# A nanobody against a STAS domain protein

The target was a STAS domain-containing protein from the Bacteroidota/Chlorobiota group, with the sequence: MMVSHQNAKAASIQLGTNVLGGADAVEFSTLVRELGDKGVTTLVIDMSNVQIMNSSGLGMLVASLSTMRKFGGTVKFAAVPEKVQTLLTMTHLNSVFQMYPTTQEALDSQ

The starting binder was a nanobody (VHH): QVQLVESGGGLVQAGGSLRLSCVVSGSTFNFFIAGWYRQAPGKQRELVAAITGGGSTLYVDSVKGRFTISKDNAKKTVYLQMNSLKPEDTADYFCNLLLGPNVRDEVWGQGTQVTVSS

Predicted structure:
Amino acid sequence: MMVSHQNAKAASIQLGTNVLGGADAVEFSTLVRELGDKGVTTLVIDMSNVQIMNSSGLGMLVASLSTMRKFGGTVKFAAVPEKVQTLLTMTHLNSVFQMYPTTQEALDSQ
Amino acid sequence: QVQLVESGGGLVQAGGSLRLSCVVSGSTFNFFIAGWYRQAPGKQRELVAAITGGGSTLYVDSVKGRFTISKDNAKKTVYLQMNSLKPEDTADYFCNLLLGPNVRDEVWGQGTQVTVSS
């Protein structure tokens, strides 16, 4: 996972190929909390590398929204693969997670 | 074959509370995500709250702080606790399970009506 800061209040995390939870979920949750502690209120999850996601992986992304909301912020998705877009649309999770074609567009939508 | 049966709907005054239950049969209660959805007359079905198989929860803004989704693995049941009910919460409430990562693994219940009087 790679983190980029746009400014003091906006950051992005680029996910890897497989979003399966496990040790990655612990690392991810720690990173999200650290960003919130530093004043980040807009977190963009860059999904451009994602090929596989299971329920534990989805669960860690869902948990990140709860964490960011505790800091008065939100989570946005960028570069979401077609299969994941379909899943989010079918479950209506797209009403909670705003999706953008690119990370920069998501960051600029503040 | 997986089936969902919702219960707990009814008529309640504004400010009141209801607890909806969604009992799952025909599965081991292993699911990708479960959700409560609602549909008011003349409106599209909308998400209210969701819970992942691992227990992570999310809520739409209109119900945050008032509604709580939970699950009981032993009873194979998904709950929606609805507090501080408002007339705009009036709708048919539906339970949905996505059993796996494929969108074809979706199962819907028949729904339970909630009516909130002013």

The site centred on two helical stretches of the target, around Ser55 to Arg69 and Thr86 to Val96, and offered a largely nonpolar surface. The binder met it with all three CDR loops and with framework residues, including Tyr37 and Leu47. Numbering runs sequentially along each chain and follows no antibody scheme.

All structures and outcomes here were computed, and none was measured. Each round was compared with the parent, the best design up to that point.

## Round 1: phenylalanine 32 to leucine, threonine 57 to serine

The binder's Phe32, in CDR1, lay against target Asn54, Ser55, Leu58 and Leu87, while Thr57, in CDR2, grazed target Val62 and Ser66. The pair was predicted to be severely damaging, and no reliable complex emerged. Shrinking the well-packed ring was a plausible cause, but neither substitution was tested alone.

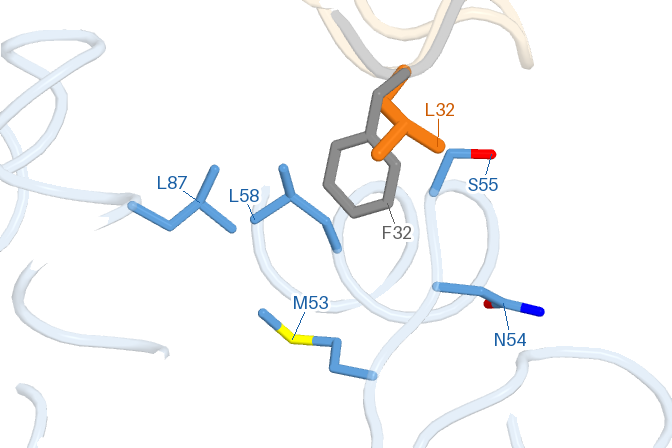
Phenylalanine 32 to leucine near target Asn54, Ser55, Leu58 and Leu87, with the old side chain gray, the new one orange and target residues blue. In every panel, a dashed line is a polar contact in that particular model; only those that persist from model to model count as bonds in the text.

## Round 2: serine 56 to glycine

In CDR2, Ser56 hydrogen-bonded to the backbone of target Gly59 and packed against that residue and Val62. The variant scored far below the parent and could not be placed with confidence. Glycine has no hydroxyl and loosens a loop, and either effect may have mattered.

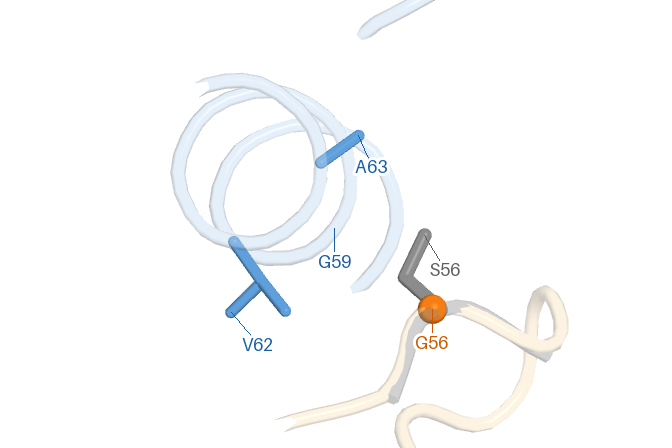
Serine 56 to glycine beside target Gly59, Val62 and Ala63.

## Round 3: asparagine 102 to aspartate

Asn102, in the binder's CDR3, had no steady contact with the target. The variant scored level with the parent and was not kept. Aspartate also stayed clear of the target, which probably left its charge in solvent.

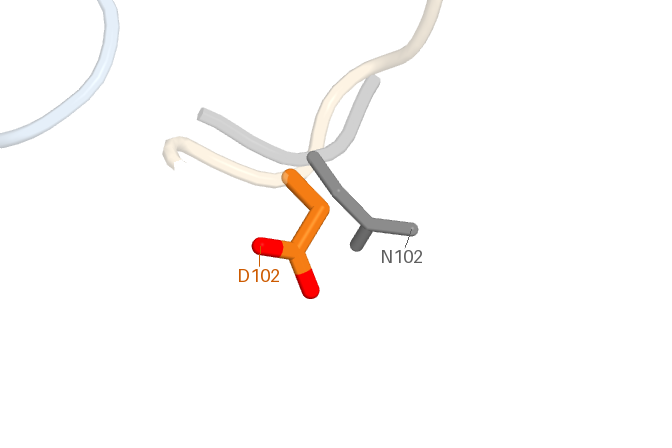
Asparagine 102 to aspartate, with no target residue near enough to draw.

## Round 4: leucine 98 to arginine

Leu98 of CDR3 rested on target Leu87. The modelled interface deteriorated sharply, leaving no dependable pose. A long, charged side chain was probably a poor replacement in a contact between two leucines.

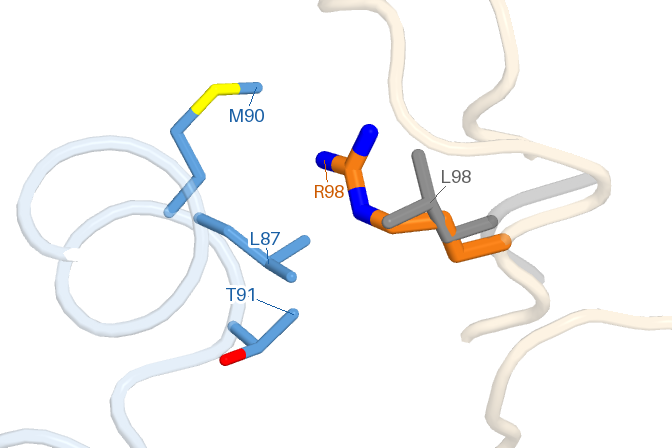
Leucine 98 to arginine near target Leu87, Met90 and Thr91.

## Round 5: threonine 52 to tryptophan, threonine 57 to tyrosine

Within CDR2, Thr52 sat on target Gly59, and Thr57 brushed target Val62 and Ser66. Together the substitutions were expected to hurt badly, and the binder's placement became uncertain. A glycine lets a partner approach a helix closely, so two large rings may have lacked room.

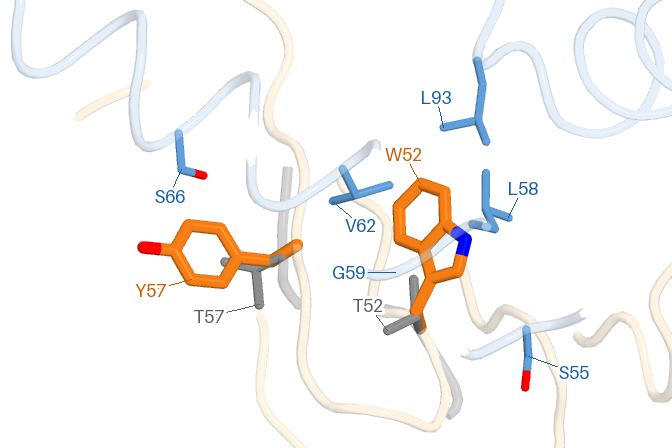
Threonine 52 to tryptophan and threonine 57 to tyrosine around target Gly59, Val62 and Ser66.

## Round 6: threonine 57 to isoleucine

This time the binder's Thr57, with its faint contacts to target Val62 and Ser66, was changed alone. The substitution was predicted to be neutral, and the parent stayed. Isoleucine touched the same residues just as lightly, suggesting that the threonine hydroxyl contributed little.

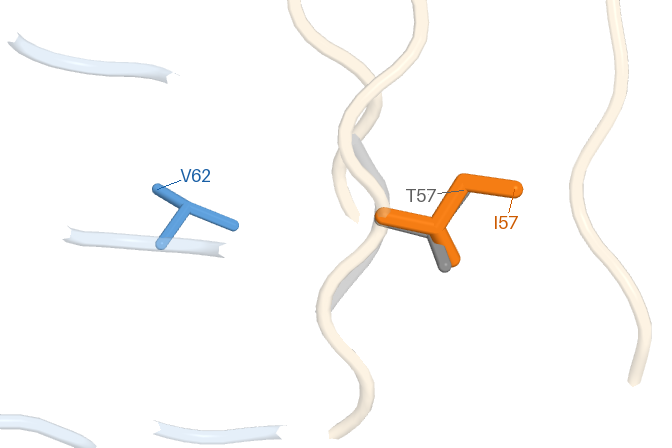
Threonine 57 to isoleucine next to target Val62.

## Round 7: glutamate 106 to serine

Glu106, in CDR3, made only glancing contact with target Met90. The modelled interface improved greatly, and this variant became the parent.

Serine had no steady target contact, but the whole binder shifted. Its Phe32 left target Asn54, Leu58 and Leu87 and gained target Ser56. The binder's Ile33 reached target Gly59, and its own Ser56 reached target Ala63. Removing a charge from the edge of a nonpolar patch may have allowed this seating, although the contacts did not establish the cause.

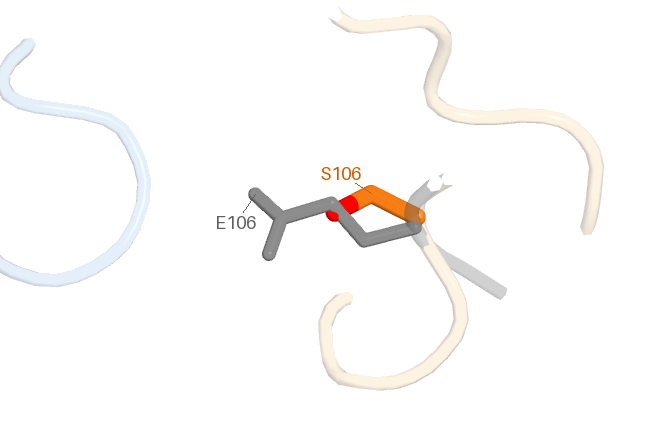
Glutamate 106 to serine, with the two binders superposed and no target residue near enough to draw.

## Round 8: leucine 58 to lysine, asparagine 102 to leucine

The binder's Leu58, in CDR2, now packed against target Val62, Leu65 and Val96, and Asn102 skimmed target Ser55. This variant fell far below the parent, with no trustworthy pose. Lysine would have brought a positive charge onto a nonpolar patch near target Arg69, a likely liability, though the second substitution may have contributed.

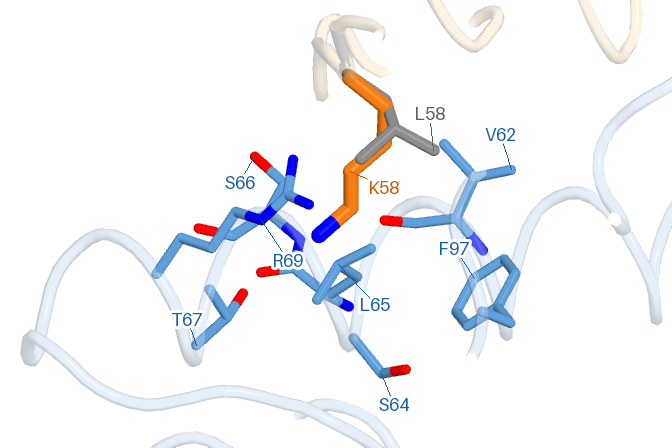
Leucine 58 to lysine near target Val62, Leu65 and Arg69.

## Round 9: phenylalanine 32 to leucine, isoleucine 33 to serine

In CDR1, Phe32 covered target Ser55 and Ser56, while Ile33 lay on target Leu58 and Gly59. The combination was predicted to be highly damaging and gave no convincing complex. Trimming two neighbours may have removed too much packing against the helix. Their separate effects remained unknown.

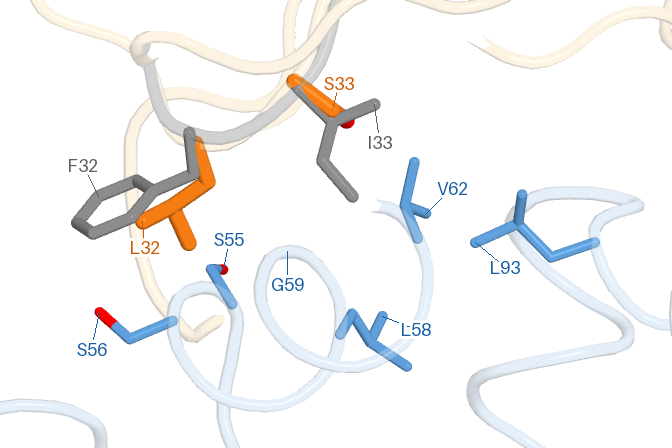
Phenylalanine 32 to leucine and isoleucine 33 to serine facing target Ser55, Ser56, Leu58 and Gly59.

## Round 10: serine 56 to threonine

The binder's Ser56 packed on target Ala63. Adding a methyl group was expected to hurt considerably. Threonine kept that contact, but the binder's Thr52 lost touch with target Gly59. The branched side chain may have disturbed the close fit of CDR2 against the helix.

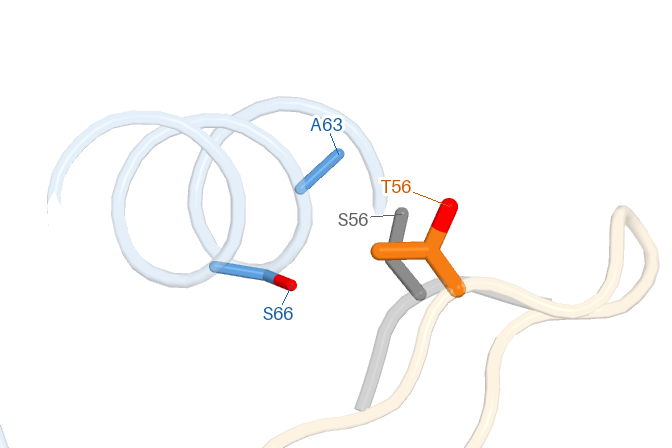
Serine 56 to threonine beside target Ala63 and Ser66.

## Round 11: leucine 98 to asparagine

In this parent, Leu98 leaned on target Ser55. The variant scored far lower. Asparagine hydrogen-bonded to that serine, as did the backbone of the binder's Val103, which also gained contact with target Asn54. The new bonds apparently did not repay the loss of a nonpolar side chain, since polar groups must shed water to enter an interface.

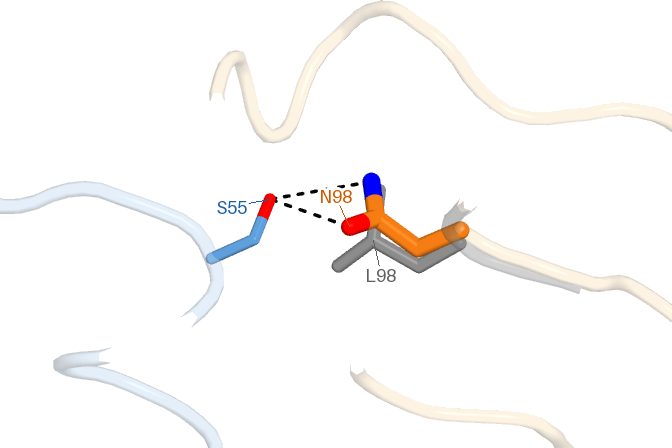
Leucine 98 to asparagine at target Ser55.

## Round 12: asparagine 102 to aspartate

This substitution was repeated on the current parent, where Asn102 lightly touched target Ser55. It was predicted to be tolerated without benefit and was not carried forward. Aspartate remained peripheral, and new contacts from binder Leu58 to target Phe97 and from binder Val103 to target Met90 made no evident difference.

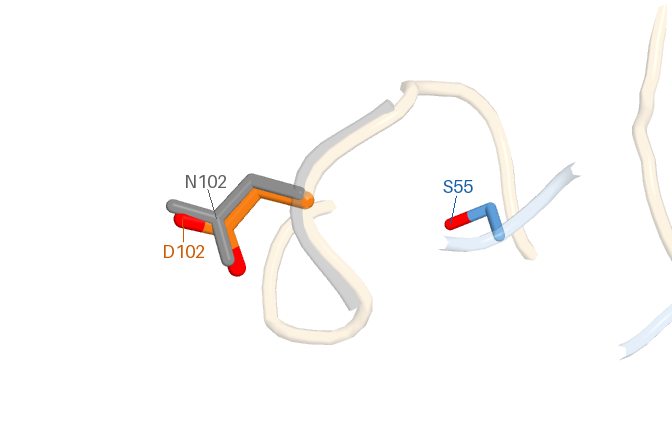
Asparagine 102 to aspartate near target Ser55.

## Round 13: leucine 58 to glutamate

The binder's Leu58 occupied the patch formed by target Val62, Leu65 and Val96. With glutamate, the modelled interface deteriorated markedly.

The new residue kept those contacts, hydrogen-bonded to the side chain and backbone of target Ser66, and formed a salt bridge with target Arg69. However, the backbone of binder Tyr59 lost its hydrogen bond to that arginine. That loss, and the cost of partly burying a carboxylate, probably outweighed the new interactions.

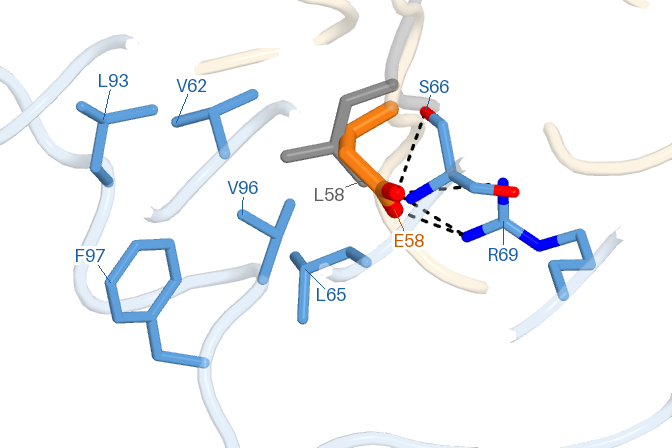
Leucine 58 to glutamate among target Val62, Leu65, Ser66, Arg69 and Val96.

## Round 14: phenylalanine 32 to tyrosine, threonine 52 to leucine

The binder's Phe32 lay over target Ser55 and Ser56, and its Thr52 over target Gly59 and Val62. The pair scored below the parent. Tyrosine preserved the ring's contacts, whereas leucine traded Gly59 for Ala63, which the binder's Ser56 no longer touched. This hinted at crowding in CDR2, without excluding a cost from tyrosine.

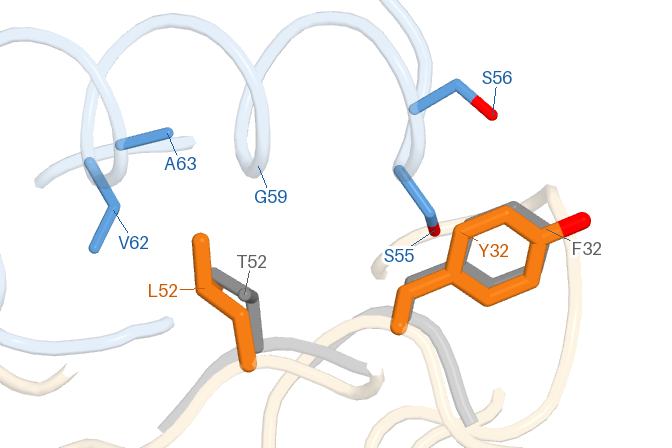
Phenylalanine 32 to tyrosine and threonine 52 to leucine along target Ser55, Ser56, Gly59, Val62 and Ala63.

## Round 15: tyrosine 59 to phenylalanine, leucine 98 to tyrosine

Tyr59 of CDR2 hydrogen-bonded through its backbone to target Arg69, and Leu98 packed on target Ser55. The changes were expected to hurt substantially.

Phe59 merely grazed target Val96, while Tyr98 bonded to the backbone of target Met90 and packed on Thr91. The binder shifted, reversing the contact changes described in round 7. The larger residue at position 98 may have forced this move, though it was not tested alone.

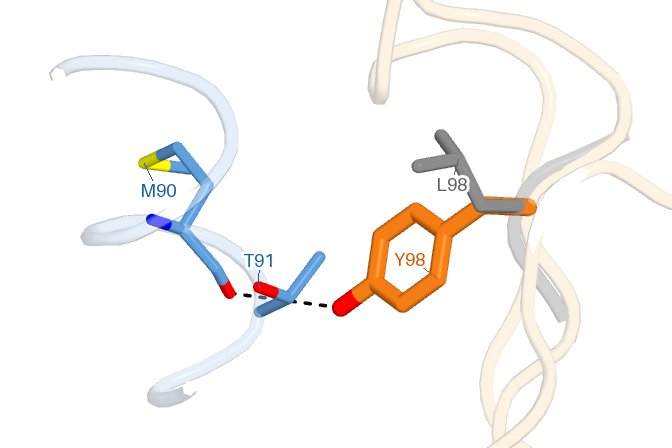
Leucine 98 to tyrosine near target Met90 and Thr91, with the two binders superposed.

## Round 16: serine 56 to asparagine, leucine 58 to glutamate

The binder's Ser56 touched target Ala63, and its Leu58 touched target Val62, Leu65 and Val96. The double substitution was predicted to be strongly damaging. Asparagine added contact with target Ser66. Glutamate again bonded to Ser66 and Arg69, but lost both valines, and the backbone bond from binder Tyr59 disappeared again. Glutamate alone had already fared poorly, so asparagine's share was unclear.

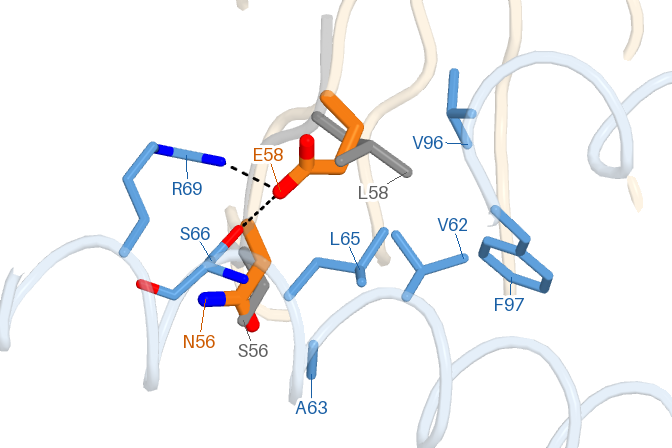
Serine 56 to asparagine and leucine 58 to glutamate near target Ala63, Leu65, Ser66 and Arg69.

## Round 17: proline 101 to leucine

The backbone of Pro101, in CDR3, hydrogen-bonded to both the backbone and side chain of target Ser55. The variant scored far below the parent. Leucine lacked those bonds and only brushed target Met53, Asn54 and Leu87, while the binder's Phe32, Ile33 and Leu98 lost contacts along the helix. Proline's rigidity had probably held the loop in a shape suited to Ser55.

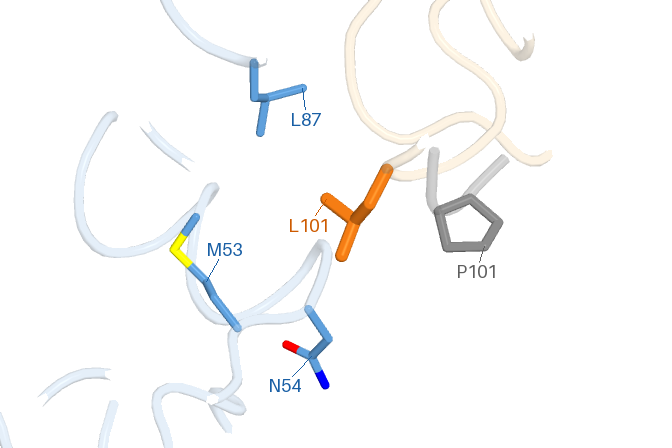
Proline 101 to leucine near target Met53, Asn54 and Leu87, with the two binders superposed.

## Round 18: phenylalanine 32 to threonine, valine 103 to threonine

The binder's Phe32 rested on target Ser55 and Ser56, and Val103, in CDR3, on target Leu58 and Leu87. The modelled interface deteriorated steeply. Thr32 gained a hydrogen bond to target Ser55. Thr103 packed on Ser55 and Leu87 but left Leu58, and the binder's Arg104 lost target Met90. A hydroxyl beside the target's leucines may have been costly, but the pair did not isolate it.

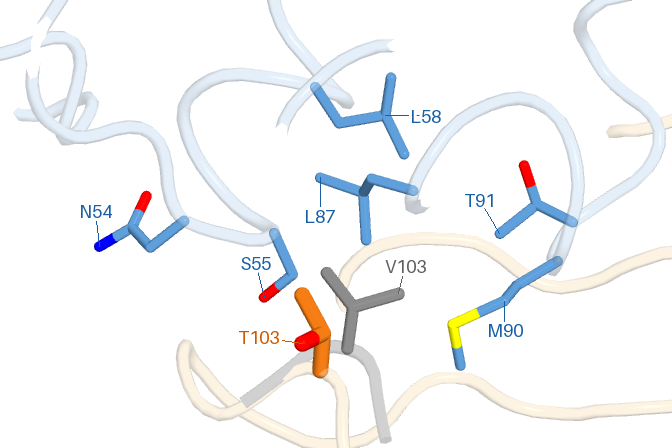
Valine 103 to threonine among target Ser55, Leu58, Leu87 and Met90.

## Round 19: phenylalanine 32 to serine, tyrosine 59 to leucine

The binder's Phe32 packed on target Ser55 and Ser56, and the backbone of its Tyr59 bonded to target Arg69. The pair was predicted to be advantageous and became the parent.

Ser32 hydrogen-bonded to both the backbone and side chain of target Ser55, while Pro101 gave up its bond to that side chain. Leu59 kept the bond to Arg69, which needs no aromatic ring. A small hydroxyl may have suited this polar spot, but threonine had also bonded there in an unfavorable pair, and neither substitution could be credited alone.

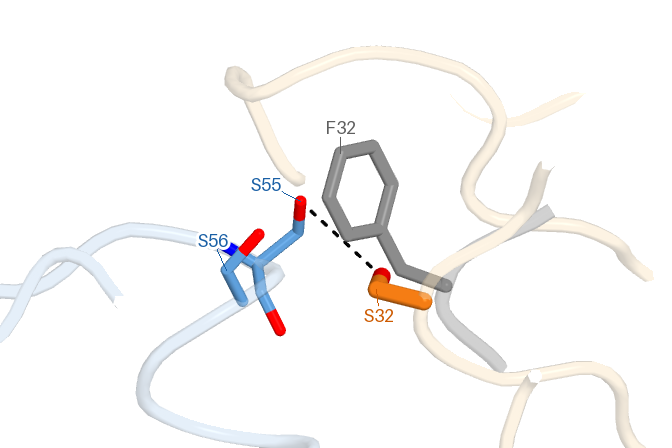
Phenylalanine 32 to serine beside target Ser55 and Ser56.

## The resulting design

The best design combined glutamate 106 to serine, phenylalanine 32 to serine and tyrosine 59 to leucine. It scored far above the starting nanobody, with a confidently modelled interface.

Its sequence was: QVQLVESGGGLVQAGGSLRLSCVVSGSTFNFSIAGWYRQAPGKQRELVAAITGGGSTLLVDSVKGRFTISKDNAKKTVYLQMNSLKPEDTADYFCNLLLGPNVRDSVWGQGTQVTVSS

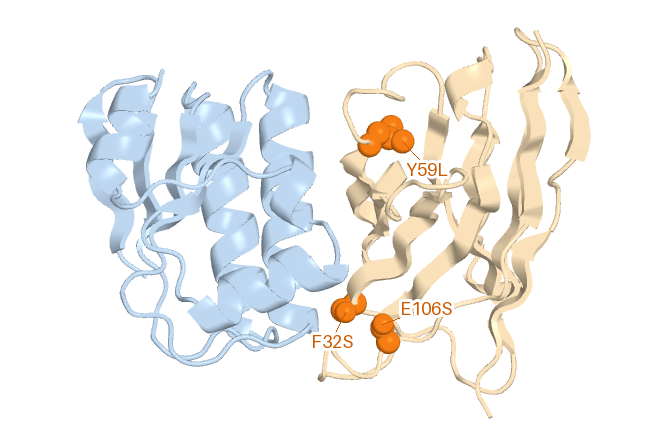
The whole final complex, with the target pale blue, the binder pale orange and the side chains that differ from the start as orange spheres.

## What this target wants from a binder

The predictions favored a polar anchor at target Ser55, which received hydrogen bonds from binder Ser32 and the backbones of Gly100 and Pro101. Around it they favored nonpolar side chains: leucine at binder position 98, valine at 103 against target Leu87 and Met90, and isoleucine at 33 against target Leu58 and Gly59. The evidence for the last two came only from paired substitutions.

Along the helix, the preferred fit used small residues, with binder Thr52 over target Gly59 and Val62, and binder Ser56 against target Ala63. Binder Leu58 covered target Val62 and Leu65, while the backbones of positions 57 and 59 bonded to target Ser66 and Arg69. Framework Tyr37 and Leu47 contacted the target's Thr91 and His92 region but were never varied.

The predictions argued against charge at binder position 58, polar or bulky replacements at 98, loss of Pro101, and even modest changes to Ser56. Positions 57 and 102 tolerated isoleucine and aspartate, respectively. New hydrogen bonds and salt bridges did not guarantee a better predicted interface, and the largest gain came from replacing glutamate with serine at position 106, on the very edge of the site.